Tuning a nanobody against an HPr domain

The target is an HPr domain-containing protein. The nanobody's site on it spans several strands and neighboring loops, where leucine and proline side chains lie among acidic ones.

Target sequence: MTPFADTDDEDGELPPVPEGASARDLPIINRRGLHARASAKFVQTVEKFGSEVTVSRGGETVGGRSIMGLLTLGAAQGTSIRVTALGPDQDSCMEAITALLANRFGEDE

Starting nanobody: EVQLVESGGGLVQAGGSLRLSCAASGFTVSDYSMGWYRQAPGKQRVVVASINAGGSTSYANSVKGRFTISRDNAKNTVYLQMNSLKPEDTAVYYCARFNLAVAVSEASWGQGTQVTVSS

The predicted pose of the binder on its target:
Amino acid sequence: MTPFADTDDEDGELPPVPEGASARDLPIINRRGLHARASAKFVQTVEKFGSEVTVSRGGETVGGRSIMGLLTLGAAQGTSIRVTALGPDQDSCMEAITALLANRFGEDE
Amino acid sequence: EVQLVESGGGLVQAGGSLRLSCAASGFTVSDYSMGWYRQAPGKQRVVVASINAGGSTSYANSVKGRFTISRDNAKNTVYLQMNSLKPEDTAVYYCARFNLAVAVSEASWGQGTQVTVSS
Repeated sequence: MTPFADTDDEDGELPPVPEGASARDLPIINRRGLHARASAKFVQTVEKFGSEVTVSRGGETVGGRSIMGLLTLGAAQGTSIRVTALGPDQDSCMEAITALLANRFGEDE
Repeated sequence: EVQLVESGGGLVQAGGSLRLSCAASGFTVSDYSMGWYRQAPGKQRVVVASINAGGSTSYANSVKGRFTISRDNAKNTVYLQMNSLKPEDTAVYYCARFNLAVAVSEASWGQGTQVTVSS
């Protein structure tokens, strides 16, 4: 098992990180990846915070409160996403997102 | 052209109040998330308050209960009401429209408005 797969993002044009924002590259480790339920859990987690959140993969950037946007990224197990958060609670927001992904979105596998 | 002009800073005694204004042109403030940053001497700029398009607000713990962000859509203006001011609130305050797709360099910031809280 590779807990972090960061091999193919060099051909994506990730947006620059805004001054003051938090950004992290986070691996997708649950078997189904960013499928509908995982995406809904991601949005539910972000909605607890006031920070603006974006998610990027392969040159695509979507809003962290858009279930359809997250599904469009198509992030499968073994890939990584970049999460950017900007707001007064951005560090807590990032910690919550990191924990959610590390816990496989609450899925057994 | 998008412009944001901050005003309302000044010198105030600890425990006092100030209201900052951010007049916007070139866009409608209620369509975006807006925020107030501050930069204390020798420190990085940090976001202390935000208001999203739907009107929901968020605050840094250090200012929660003392600062209130609001907007007046008719005047296209965002405000920061600062109560119970402390010397630690001394900083230059900047208004910004949040844009996660664009890095903001030092040269992209306006002058801001100075708030000085004396003990």

All structures and binding effects here are computed estimates, with no experiment behind them. Residues are numbered sequentially along each chain, not by an antibody scheme.

At the start, the binder's CDR3 lies across target Glu52, Thr54 and Leu86, and its CDR1 hydrogen-bonds to that same glutamate. CDR2 meets target Pro88, while framework residues reach target Glu19, Gly87 and Pro88. Each variant is compared with its parent, the best design so far.

1. What does A101L/V102L do in CDR3? Prediction: the variant scores above the starting design and becomes the parent. Binder Ala101 has no lasting target contact, whereas Leu101 reaches target Thr54, Val62 and Gly63. Position 102 stays uninvolved. The added packing plausibly helps, though neither mutation is tested alone.

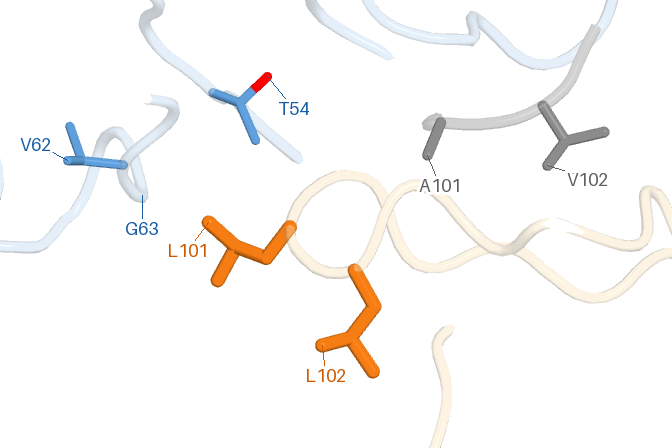
A101L/V102L near target Thr54, Val62 and Gly63, with old side chains gray, new ones orange and target residues blue. Throughout, dashed lines are the polar contacts of just the one model drawn; the text goes by what most predictions agree on, which may be fewer bonds.

2. How does an aromatic ring fare in CDR3, with L100Y? Prediction: it scores far below the parent. Binder Leu100 nestles among target Pro18, Glu52, Thr54, Thr84 and Leu86. With tyrosine, the nanobody cannot be placed reliably, perhaps because the rigid ring is too large.

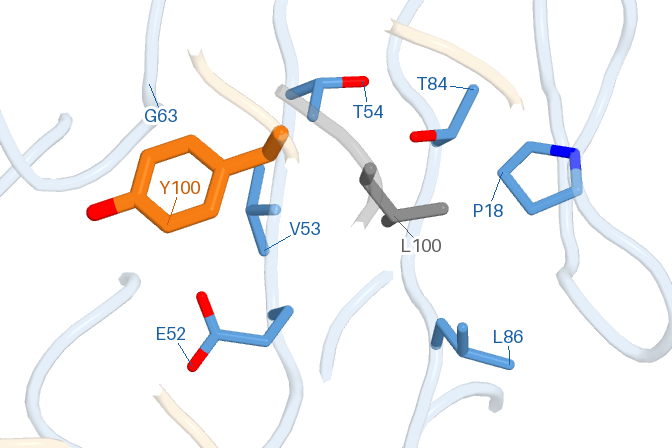
L100Y among target Pro18, Glu52, Thr54, Thr84 and Leu86.

3. What about a smaller side chain there, L100A? Prediction: the variant scores below the parent, and its binding mode is uncertain. A lone methyl group probably cannot span the surface that leucine covers, from target Pro18 to Thr54 and Leu86.

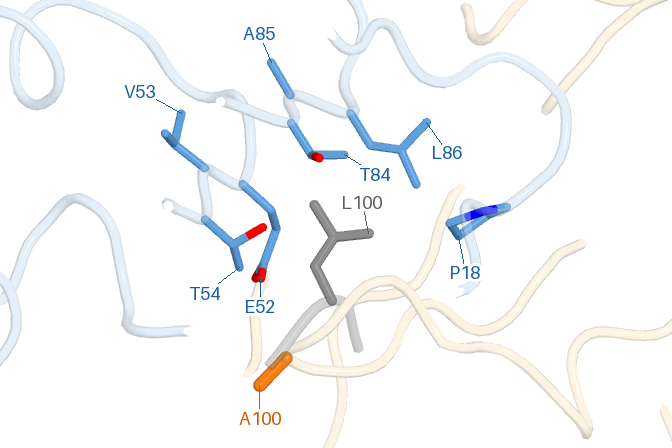
L100A with target Pro18, Glu52, Thr54 and Leu86.

4. What happens with S58F/F98T? Prediction: much worse binding is expected. In the parent, CDR2 Ser58 touches target Gly50 and Pro88, and CDR3 Phe98 rests on target Glu52 and Leu86. No dependable complex emerges for the variant. Crowding at 58, lost hydrophobic packing at 98, or both could be responsible.

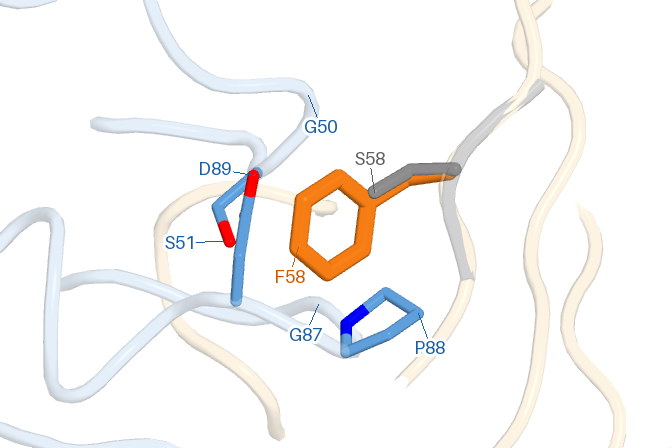
S58F beside target Gly50, Pro88 and Asp89.

5. Can histidine stand in for leucine, with L100H? Prediction: this variant scores far below the parent and has no clear docking arrangement. A flat, polar ring seems a poor replacement for leucine's branched hydrocarbon against target Pro18 and Leu86.

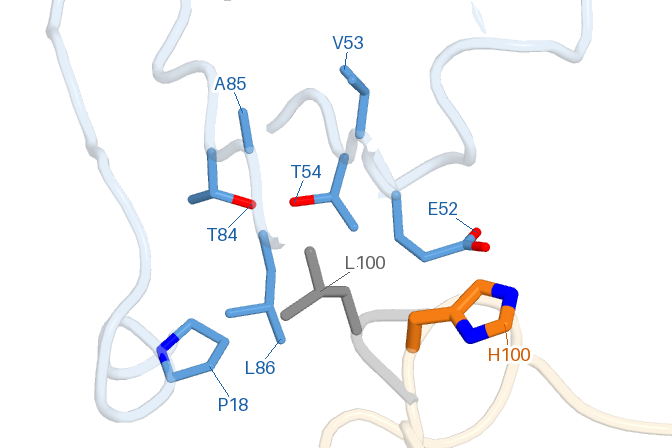
L100H among target Pro18, Glu52, Thr54 and Leu86.

6. What does F98L do in CDR3? Prediction: it scores above the parent and is carried forward. Binder Leu98 keeps phenylalanine's contact with target Leu86 but leaves Glu52, while binder Leu101 loses target Val62 and Gly63. Lost contacts do not explain a gain, though leucine may fit more comfortably beside the charged glutamate.

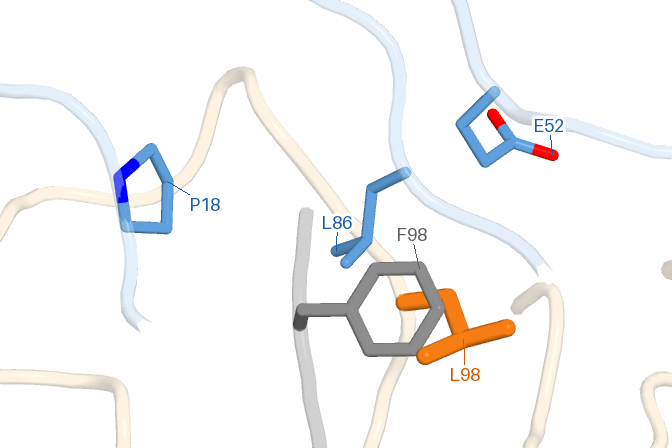
F98L with target Pro18, Glu52 and Leu86.

7. How does a negative charge in CDR3, N99D, play out? Prediction: the variant scores far below the parent, with its placement unresolved. Binder Asn99 has no persistent target contact to lose. Aspartate might be repelled by this acidic site or might alter the loop's shape.

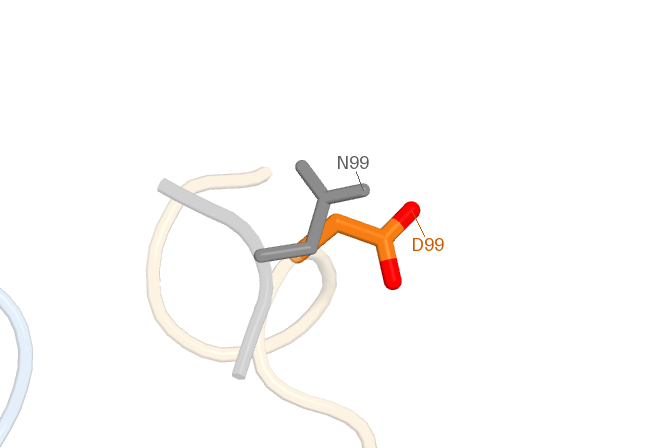
N99D, with no target residue close enough to draw.

8. What about a positive charge in CDR2, Y59K? Prediction: modeled binding is much worse, and the complex is poorly defined. Binder Tyr59 only grazes target Pro88, which hardly accounts for the drop. Its ring may instead support the nanobody's own structure.

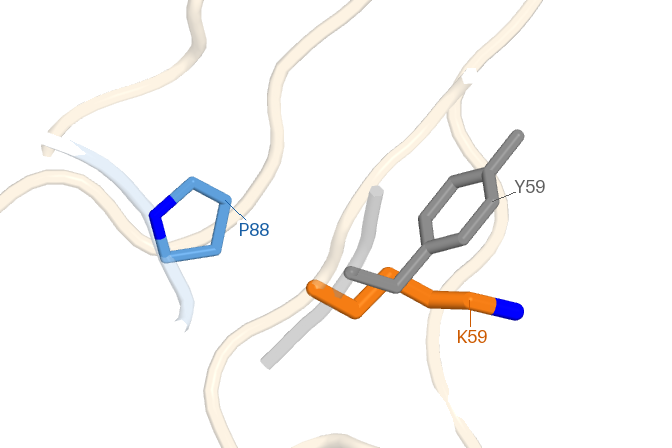
Y59K near target Pro88.

9. What does S33M do in CDR1? Prediction: it scores below the parent. Binder Ser33 hydrogen-bonds to target Glu52, whereas Met33 merely leans against it. Methionine has no hydroxyl to offer the carboxylate, which likely explains the cost.

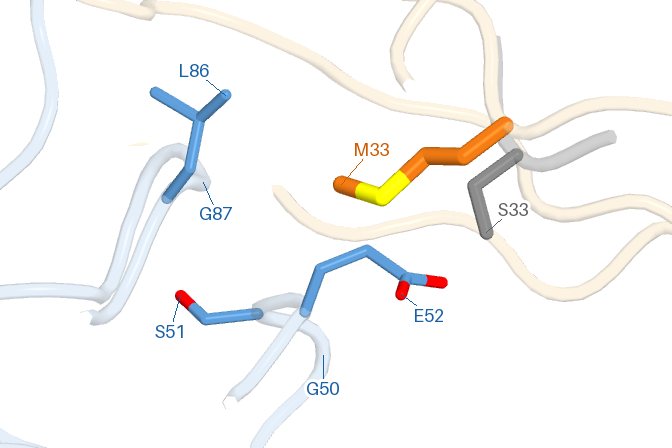
S33M beside target Gly50, Glu52 and Leu86.

10. How does S33Y, a larger side chain with a hydroxyl, compare? Prediction: the variant scores far below the parent and finds no convincing placement. Tyrosine probably holds its hydroxyl too far out to reproduce serine's hydrogen bond with target Glu52.

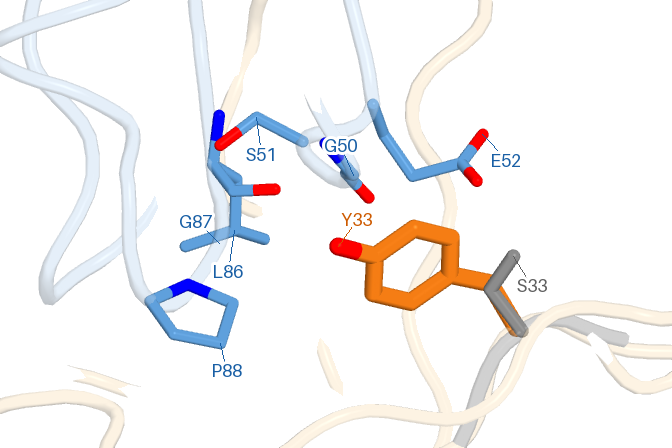
S33Y with target Glu52, Leu86 and Pro88.

11. What follows from S33M/Y59L/N99D, one mutation in each CDR? Prediction: far worse binding is expected. The variant removes the hydroxyl that bonds to target Glu52, replaces a ring that brushes target Pro88, and adds a negative charge. Its geometry is too uncertain to read new contacts from.

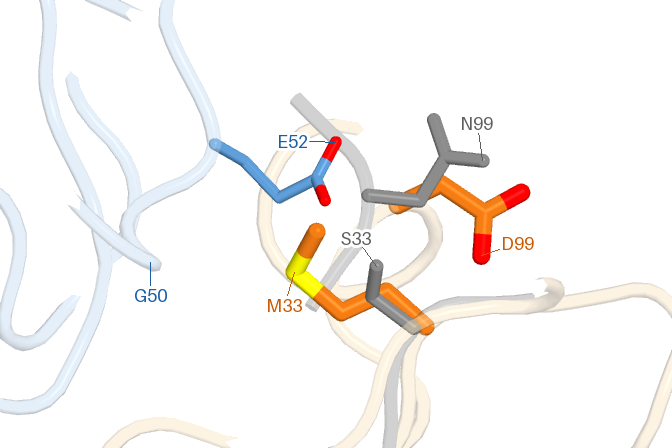
S33M and N99D with target Gly50 and Glu52.

12. What does T57A/S58T/S105N do across CDR2 and CDR3? Prediction: it scores above the parent and replaces it. In that parent, Ser58 touches only target Pro88, while Thr58 also reaches target Gly50 and Asp89. Binder positions 57 and 105 make no consistent contact before or after. Threonine's extra methyl is a plausible contributor, but the gain belongs to the three mutations together.

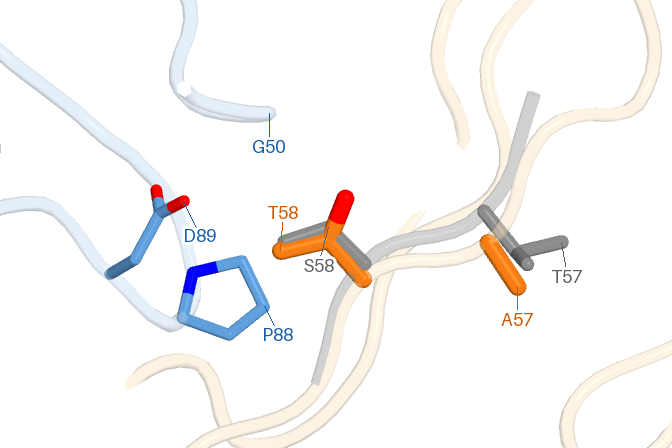
S58T and T57A with target Gly50, Pro88 and Asp89.

13. How does CDR3 respond to N99D/V104G? Prediction: the variant scores far below the parent, without a trustworthy binding mode. Glycine removes the side chain that binder Val104 lays on target Pro18 and may loosen the loop. N99D is already costly alone, so glycine's share is unclear.

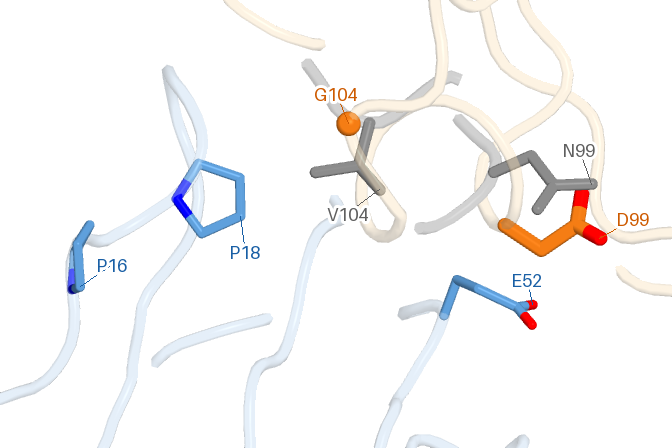
N99D/V104G with target Pro16, Pro18 and Glu52.

14. What happens with the pair S33M/N99D? Prediction: it scores below the parent. The nanobody docks differently, with binder residue 33 giving up its hydrogen bond to target Glu52 and touching target Ile29 and Gln77 instead. Binder Asp99 finds no steady partner. The new arrangement may be why the drop is milder than for N99D alone, although the parents differ too.

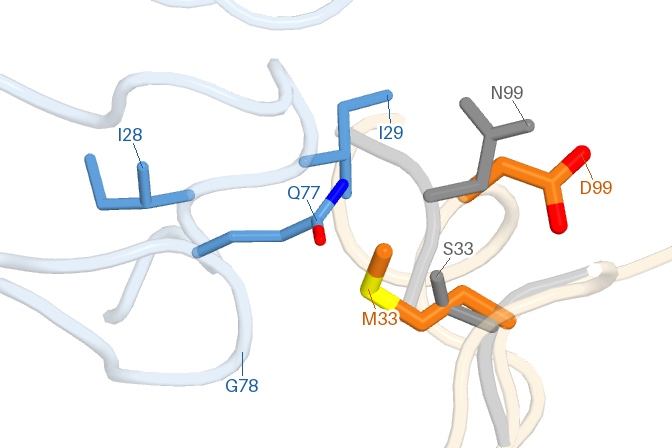
S33M/N99D with target Ile28, Ile29, Gln77 and Gly78.

15. What is the effect of Y59L/N99D/V104G? Prediction: computed binding is much worse. The nanobody shifts, with position 59 still skimming target Pro88. Binder residue 104 loses target Pro18, and binder Leu100 loses target Pro18, Glu52 and Val53. Binder Leu98 and Leu102 now meet target Glu52, and Leu101 meets target Leu86, apparently without compensating. Binder Asp99 also lands against target Glu52, a likely unfavorable pairing of like charges.

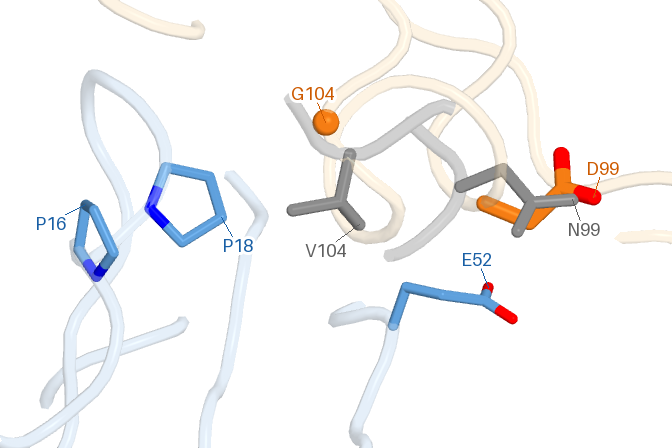
V104G and N99D beside target Pro16, Pro18 and Glu52.

16. How does S33M/N99D/A107D fare? Prediction: it scores far below the parent, and no reliable arrangement emerges. Binder Ser33's hydroxyl is no longer available to target Glu52, and two CDR3 positions without regular target contacts turn acidic. That extra charge may suit the acidic site poorly.

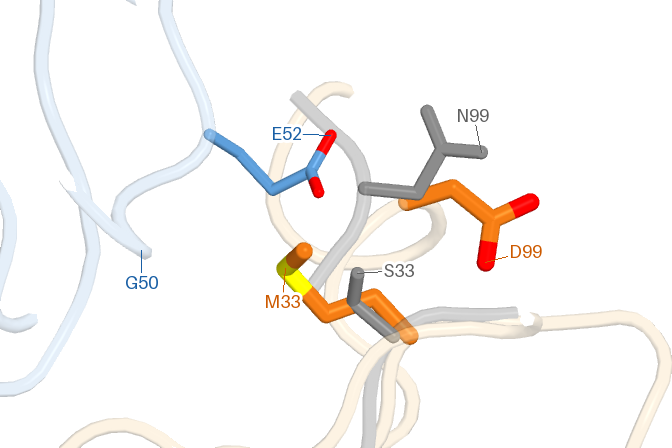
S33M and N99D near target Gly50 and Glu52.

17. What do the hydrophobic swaps A53I/L98V/A103L do? Prediction: the variant is expected to bind worse. Binder positions 53 in CDR2 and 103 in CDR3 still form no lasting contact, and Val98 touches target Leu86 as leucine does. Shorter valine may fit less snugly, but the contacts leave the cause open.

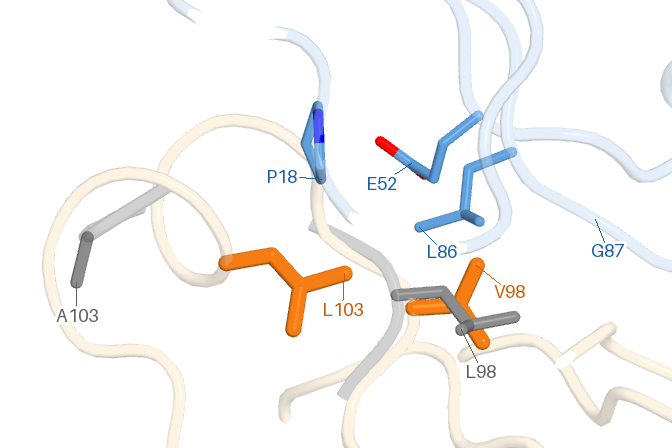
L98V and A103L with target Pro18, Glu52 and Leu86.

18. What does a positive charge do in CDR1, with S33R? Prediction: it scores far below the parent. Arginine could in principle replace serine's hydrogen bond to target Glu52 with a salt bridge, but no well-defined complex appears. The side chain is probably too long for this position.

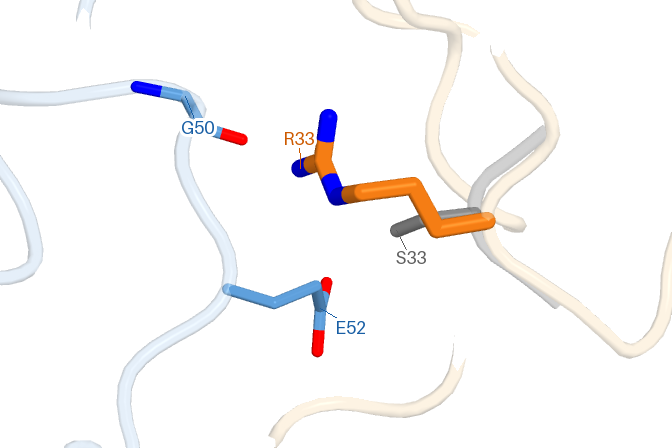
S33R beside target Gly50 and Glu52.

The best design is variant 12, carrying T57A/S58T/F98L/A101L/V102L/S105N. It is predicted to bind far better than the start, with moderate confidence in its modeled interface.

Final nanobody: EVQLVESGGGLVQAGGSLRLSCAASGFTVSDYSMGWYRQAPGKQRVVVASINAGGSATYANSVKGRFTISRDNAKNTVYLQMNSLKPEDTAVYYCARLNLLLAVNEASWGQGTQVTVSS

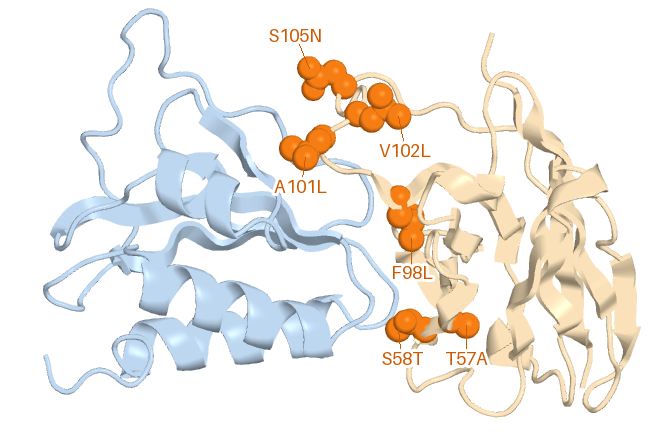
The final complex, with the target pale blue, the binder pale orange and side chains that differ from the start as orange spheres.

The predictions favor aliphatic CDR3 side chains over the target's strands. Binder Leu100 is central, touching target Pro18, Glu52 through Thr54, and Thr84 through Leu86, and it outperforms alanine, histidine and tyrosine. At binder position 98, leucine is preferred to phenylalanine against target Leu86. Binder Leu101 and Val104 extend the patch to target Thr54 and Pro18, though neither is tested alone.

Around that patch, the models favor small polar residues: binder Ser33 to hydrogen-bond with target Glu52 and, less certainly, Thr58 against target Gly50, Pro88 and Asp89. The binder's unmutated Tyr37, Val47 and Ser50 cover target Leu86 through Pro88, while its Arg45 and Trp109 meet target Glu19, the arginine through a salt bridge.

The predictions argue against long or bulky side chains at binder position 33, rings or truncation at 100, lysine at 59 and aspartate at 99. They favor keeping Tyr59 and Asn99, even though those residues have little direct contact with the target.